Client: What chemical problem does this site pose? The target is a cupin from the Patescibacteria group, and I have a 71-residue minibinder against it.

Target: MVVMPNTIIKPWGFEIKLTDDSLPYSGKIAFTKAGHRWSLQSHDQKTETITLLSGQAKFTLGQDTNEMKPNIGYTVLPNTIHRFEAISDCVTVEIATPEIGTTTRLQDDFNRPSETETIRNSPNRGWNNLNE

Starting binder: MMTEREEAARTLARQIHEAFLAHGDRVTEEDEERWLAQFLRIARRSPDFLEFAERLRPVVRELFRERRRRR

Consultant: The binder has to cover hydrophobic side chains on the target's strands while accommodating polar groups among them and in the adjoining loops. It does so mainly with helices 1 and 3. Every structure and binding effect here is computed, not measured.

Client: Take the starting binder as the current lead. Is E4A+F49L an improvement or a regression?

Consultant: A large predicted regression. Binder Glu4 in helix 1 hydrogen-bonds to target Ser54, and binder Phe49 in helix 3 rests against target Phe31, Leu53, Ser54 and Val91. The variant has no reliable docked structure, so its contacts are unknown and either substitution could be responsible.

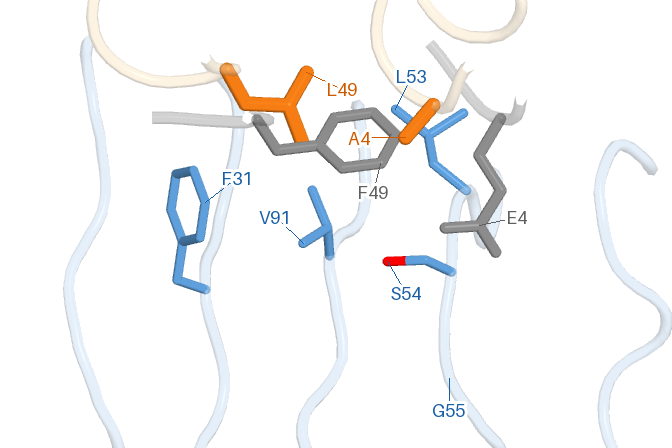
E4A+F49L near target Phe31, Leu53, Ser54 and Val91, with old side chains gray, new ones orange and target residues blue. These views use one predicted model apiece and draw its polar contacts as dashes; the text follows the consensus of the predictions, so the two can differ.

Client: How does A19Q+F49W alter the interaction?

Consultant: The predicted interaction is enhanced, and this becomes the current lead. Binder Ala19 in helix 1 only grazes target Tyr25 and Ile95, whereas the longer glutamine packs against both. Binder Trp49 covers the same patch as the phenylalanine with a larger ring. Either could help by filling space, and this round cannot separate them.

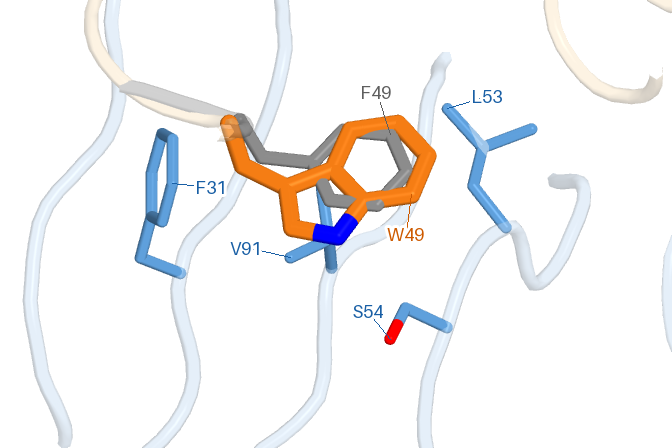
F49W beside target Phe31, Leu53, Ser54 and Val91.

Client: Would E4Y+T11A bind more weakly than the current lead, or more strongly?

Consultant: More weakly, by prediction. Binder Tyr4 loses the hydrogen bond to target Ser54 and finds no lasting partner. Further along helix 1, Ala11 still touches target Asn71 but lacks threonine's hydrogen bond to it and its contact with target Thr51. Losing these polar links plausibly explains the decline.

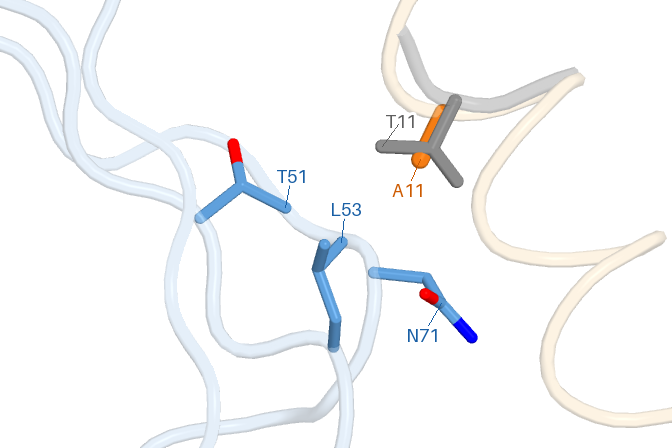
T11A beside target Thr51, Leu53 and Asn71.

Client: Is E7M+Q19P a step forward or back?

Consultant: A predicted step back. In helix 1, Met7 only brushes target Asn71, where the glutamate packs. Binder Pro19 keeps target Tyr25 and Ile95 and adds Ala96 and Thr97. However, proline cannot donate a backbone hydrogen bond, so strain in the helix may outweigh the added contact.

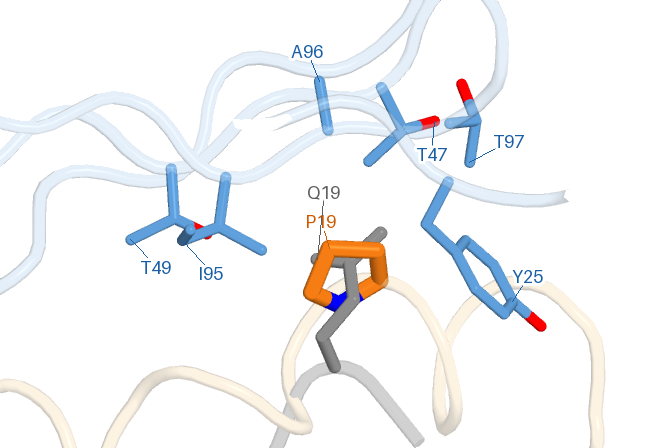
Q19P among target Tyr25, Ile95, Ala96 and Thr97.

Client: What does Q15L+L50I do to the interaction?

Consultant: It enhances the modelled interaction, and both substitutions join the current lead. In the preceding lead, Gln15 of helix 1 hardly reaches target Thr49 and Thr51; leucine instead meets target Ile95, a good hydrophobic match. In helix 3, Ile50 keeps target Phe14 and trades target Ile16 for Phe31. The credit belongs to the pair.

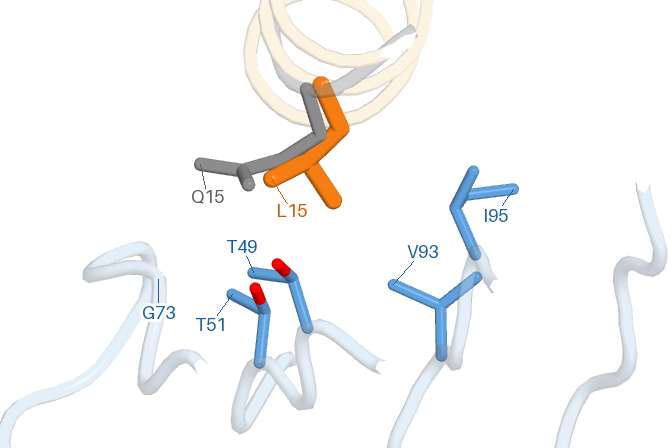
Q15L near target Thr49, Thr51 and Ile95.

Client: Would A53F+R69V be weaker or stronger?

Consultant: Weaker is the prediction. Binder Ala53 in helix 3 sits against target Ile16 and Ile29. Phenylalanine keeps the latter and reaches target Phe31, Leu53 and Val91, which binder Trp49 already covers, so crowding is a possible cause. Binder loop position 69 has no stable target contact with either side chain.

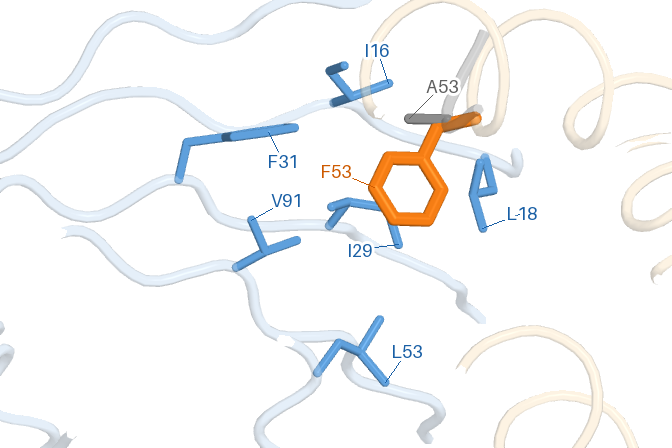
A53F among target Ile16, Ile29, Phe31, Leu53 and Val91.

Client: Does E4S+F64W improve on the current lead or fall behind?

Consultant: It falls far behind in predicted binding. Binder Ser4 loses the hydrogen bond to target Ser54 and only skims Leu53. Binder Phe64 in helix 3 lies among target Thr19, Leu23, Tyr25 and Ile95; tryptophan gives up Thr19 and Ile95 and picks up Pro24. The larger ring may fit poorly there, though both substitutions remove contacts.

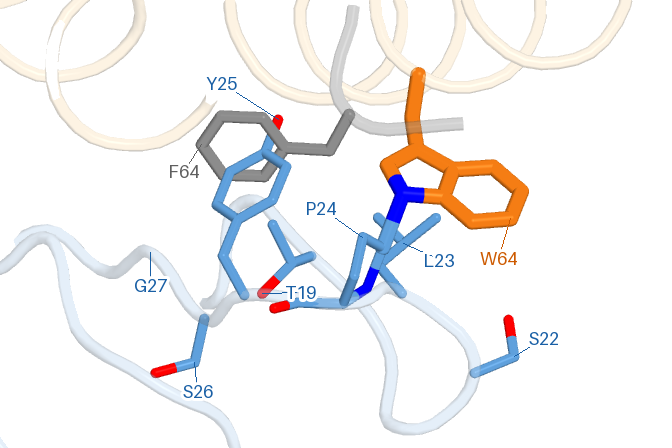
F64W beside target Thr19, Leu23, Pro24 and Tyr25.

Client: How does R57E+R70Q affect the interaction?

Consultant: It leaves the predicted interaction about the same, so the current lead stays. Binder Arg57 in helix 3 lies against target Asn6 and Leu18, and glutamate retains Leu18. Binder loop position 70 has no steady partner before or after. A positive charge at binder position 57 therefore seems dispensable.

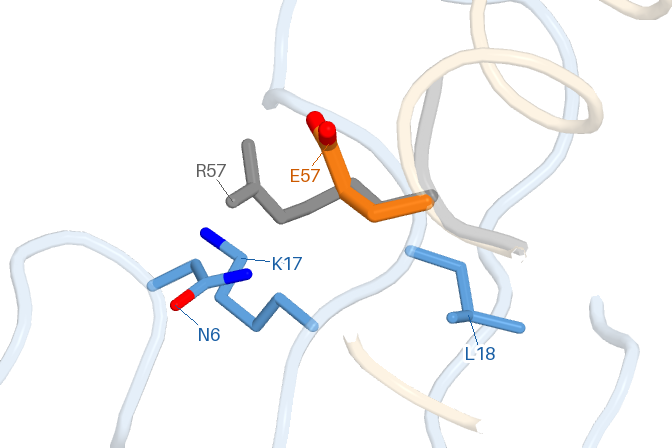
R57E near target Asn6, Lys17 and Leu18.

Client: Is I50F+R57F an improvement or a regression?

Consultant: A large regression in computed binding. Binder Phe50 keeps target Phe14 but swaps Phe31 for Ile16, while binder Phe57 touches target Asn6 and Leu18 just as arginine does. These contacts do not explain so large a drop. Rigid rings may be harder to accommodate at one or both positions.

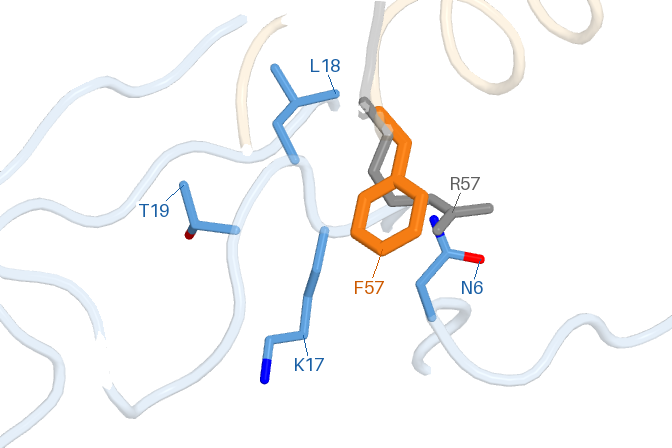
R57F near target Asn6, Lys17, Leu18 and Thr19.

Client: What is the effect of Q19V+W49F?

Consultant: The modelled interaction is essentially unaltered, and neither is adopted. Binder Val19 still packs against target Tyr25 and Ile95, though it loses the hydrogen bond that glutamine makes to the target Ala96 backbone in the current lead. Binder Phe49 covers the same residues as tryptophan. Preserving the packing appears to be enough here.

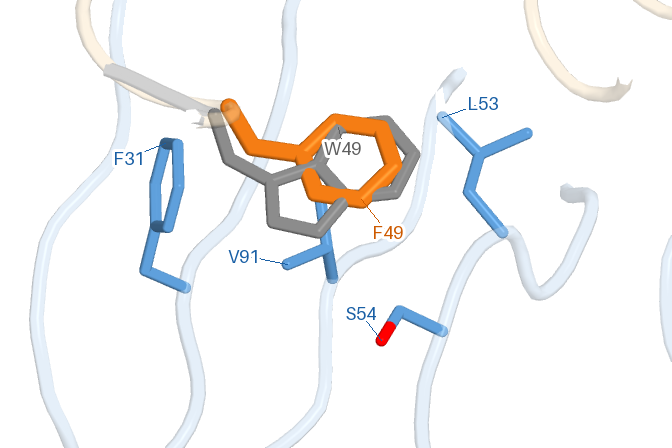
W49F beside target Phe31, Leu53, Ser54 and Val91.

Client: Would Q19V+I50A bind more weakly or more strongly?

Consultant: Probably neither; the predictions are roughly equal, so the current lead holds. Binder Val19 again covers target Tyr25 and Ile95. Binder Ala50 loses target Phe14 and barely reaches Ile16 and Phe31. Either that packing matters little, or new contacts compensate, such as binder Leu15 with target Thr49.

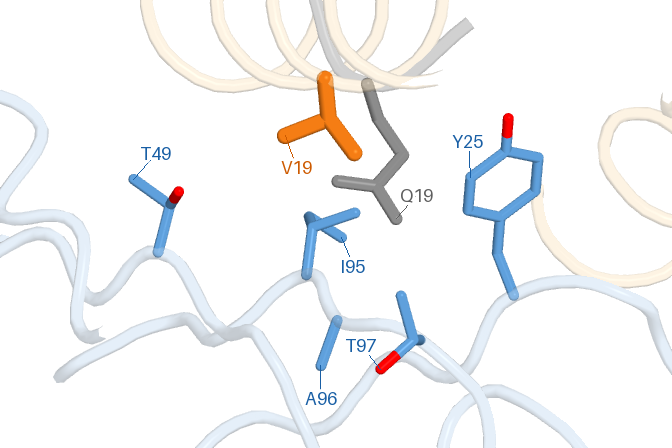
Q19V among target Tyr25, Ile95 and Ala96.

Client: Is R57L+R61M a gain or a loss?

Consultant: A large predicted loss. In the current lead, Arg57 contacts target Asn6 and Leu18, while Arg61, a turn along helix 3, forms a salt bridge with target Asp20 and touches Leu23. The variant cannot be placed with confidence. Methionine cannot form that bridge, which is a plausible cause, but binder Leu57 may contribute.

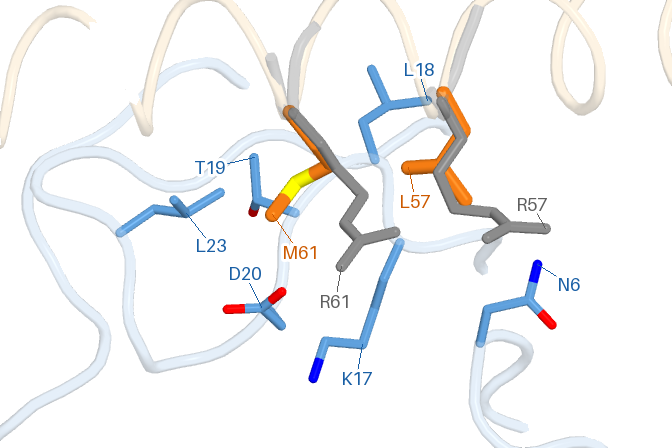
R57L+R61M laid onto the current lead's pose, near target Asn6, Leu18, Asp20 and Leu23.

Client: How does E4I+R70P change the interaction?

Consultant: The predicted interaction is diminished. Binder Ile4 packs against target Leu53 instead of bonding to Ser54, and binder Thr11 loses its hydrogen bond to target Asn71. Binder Pro70, like the arginine, has no steady contact. This suggests that Glu4 helps position helix 1, although an indirect effect of proline remains possible.

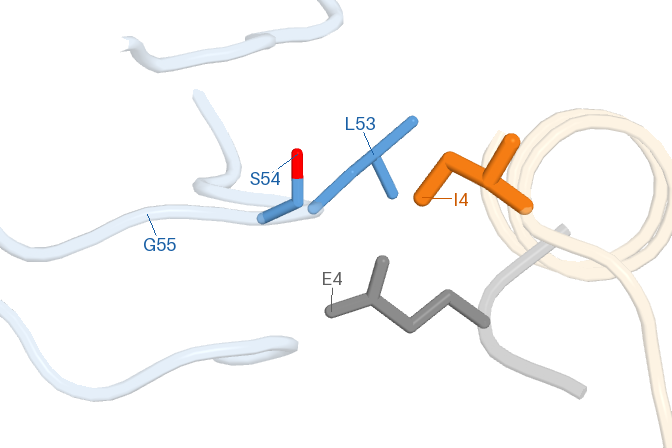
E4I beside target Leu53, Ser54 and Gly55.

Client: Would W49F+I50A be weaker or stronger?

Consultant: Roughly equal in the prediction, so the current lead is unchanged. Binder Phe49 keeps all of tryptophan's partners, while binder Ala50 touches target Phe31 and loses Phe14. Again, the smaller ring seems sufficient at binder position 49, and its neighbour seems to need little bulk.

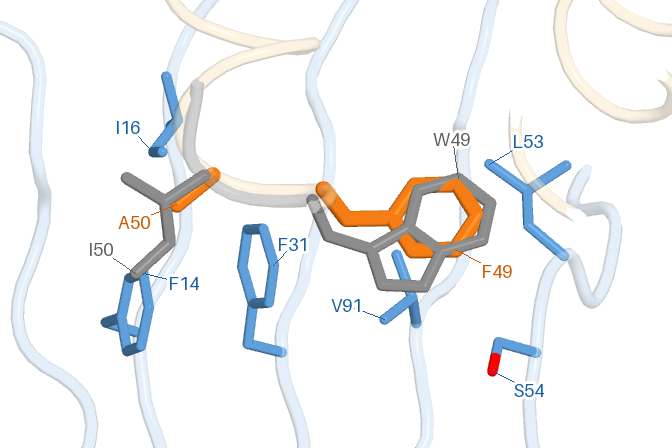
W49F+I50A near target Phe14, Phe31, Leu53 and Val91.

Client: Is W49H+R70M an improvement or a regression?

Consultant: A predicted regression. Binder His49 keeps target Phe31 and Val91 but loses Leu53 and Ser54, while binder position 70 still has no lasting partner. Histidine is smaller and more polar than phenylalanine or tryptophan, so it probably covers this hydrophobic patch less well.

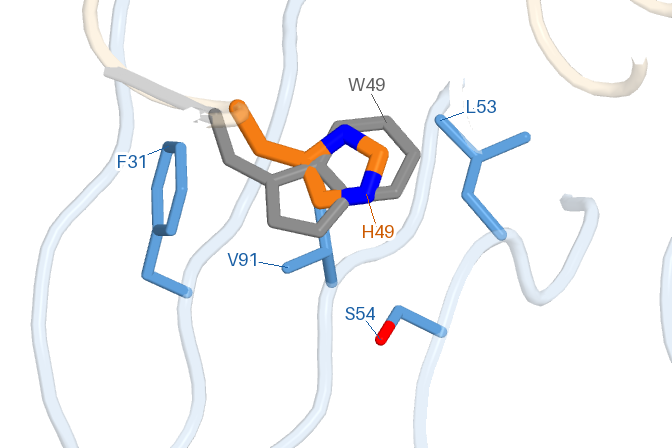
W49H beside target Phe31, Leu53, Ser54 and Val91.

Client: What does I50M+E54H do to the interaction?

Consultant: It leaves the computed interaction much as it is, and neither is kept. Binder Met50 retains isoleucine's contacts with target Phe14 and Phe31. In helix 3, Glu54 only grazes target Ile16, whereas histidine packs against it and target Met4. The extra contact brings no evident benefit.

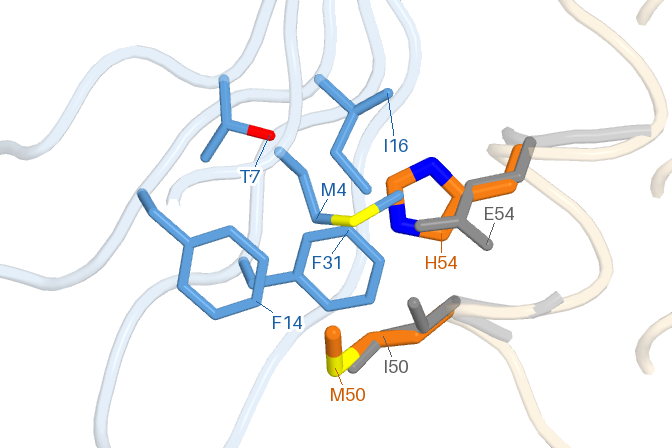
I50M+E54H near target Met4, Phe14, Ile16 and Phe31.

Client: Would I16T+E54Y weaken or strengthen binding?

Consultant: It is expected to weaken it. Binder Ile16 in helix 1 lightly touches target Ile95; threonine does not, and binder Leu15 also loses that partner. Binder Tyr54 moves from target Ile16 to Met4. Poorer hydrophobic cover of target Ile95 may be the cause, but this round does not isolate it.

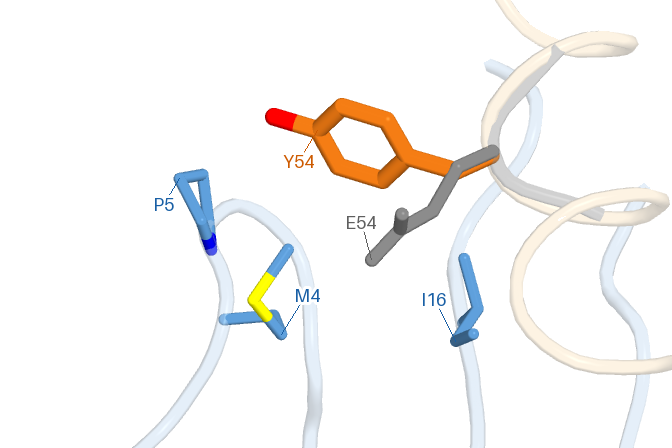
E54Y near target Met4, Pro5 and Ile16.

Client: Is L15F+E54S a step forward or back?

Consultant: A step back in predicted binding. Binder Phe15 leaves target Ile95 for Thr49, Thr51, Ile72 and Gly73, and binder Thr11 loses target Thr51. Binder Ser54, like glutamate, only skims target Ile16. The ring touches more residues but perhaps gives up the one that best suits it.

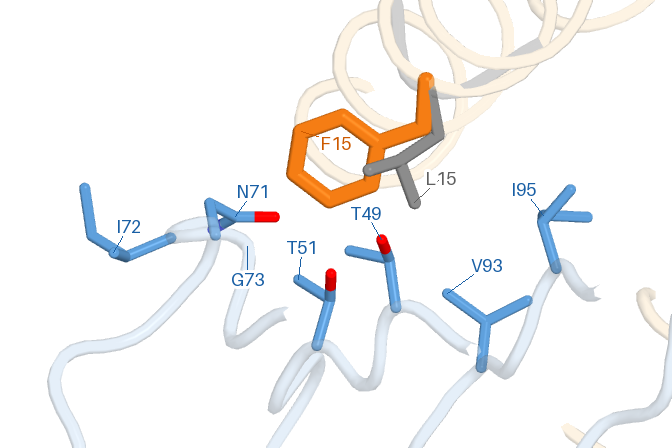
L15F among target Thr49, Thr51, Ile72, Gly73 and Ile95.

Client: How does E7T+V60E alter the interaction?

Consultant: The predicted interaction is greatly diminished. In the current lead, Glu7 rests against target Asn71, and Val60 of helix 3 against target Leu18. The variant has no dependable pose from which to read new contacts. Placing a charge against that leucine is probably costly, though binder Thr7 may share the blame.

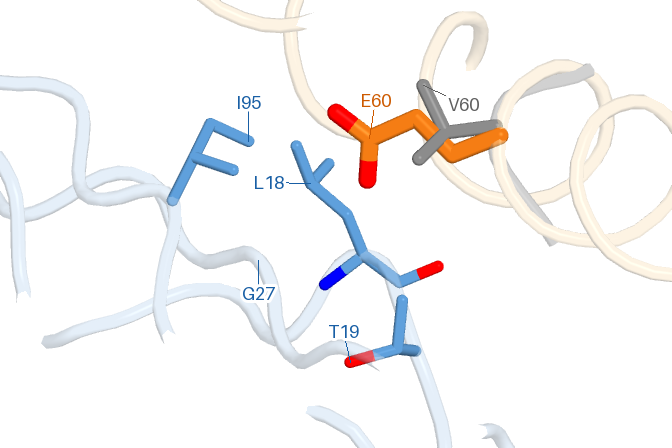
V60E laid onto the current lead's pose, near target Leu18, Thr19 and Ile95.

Client: Which design comes out best overall?

Consultant: The predictions favor the starting binder with A19Q+F49W and Q15L+L50I, and its interface is modelled with confidence.

Final binder: MMTEREEAARTLARLIHEQFLAHGDRVTEEDEERWLAQFLRIARRSPDWIEFAERLRPVVRELFRERRRRR

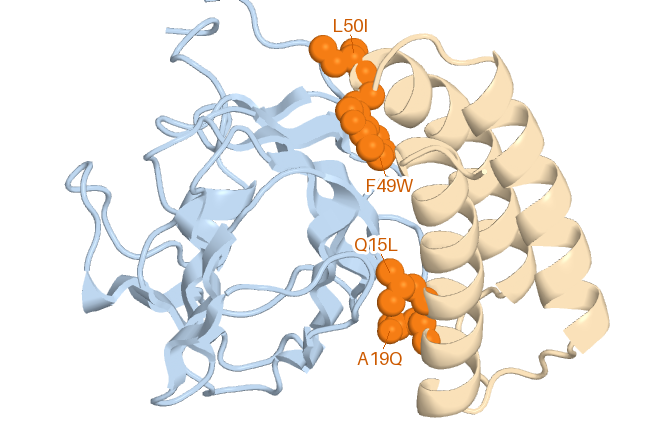
The final complex, with the target pale blue, the binder pale orange and side chains that differ from the start as orange spheres.

Client: So what does this target want from a binder?

Consultant: The predictions favor closely fitted hydrophobic contacts supported by polar ones. On binder helix 1, they favor leucine at 15 against target Ile95, and glutamine or valine at 19 against target Tyr25 and Ile95. On helix 3, they favor tryptophan or phenylalanine at 49 over target Phe31, Leu53 and Val91, along with a small Ala53, a nonpolar Val60 and the ring of Phe64. The polar links to keep are binder Glu4 with target Ser54, binder Thr11 with target Asn71, and binder Arg61 with target Asp20. Binder position 50 tolerates isoleucine, methionine or alanine, and 57 tolerates either charge.

In the binder, the predictions argue against phenylalanine at 15 or 53, or at 50 and 57 together, and against tryptophan at 64, proline at 19, histidine at 49, threonine at 16 and glutamate at 60. Every round pairs its substitutions, so these preferences are inferences. Overall, they favor preserving the fit and the polar links over adding bulk to reach more of the target.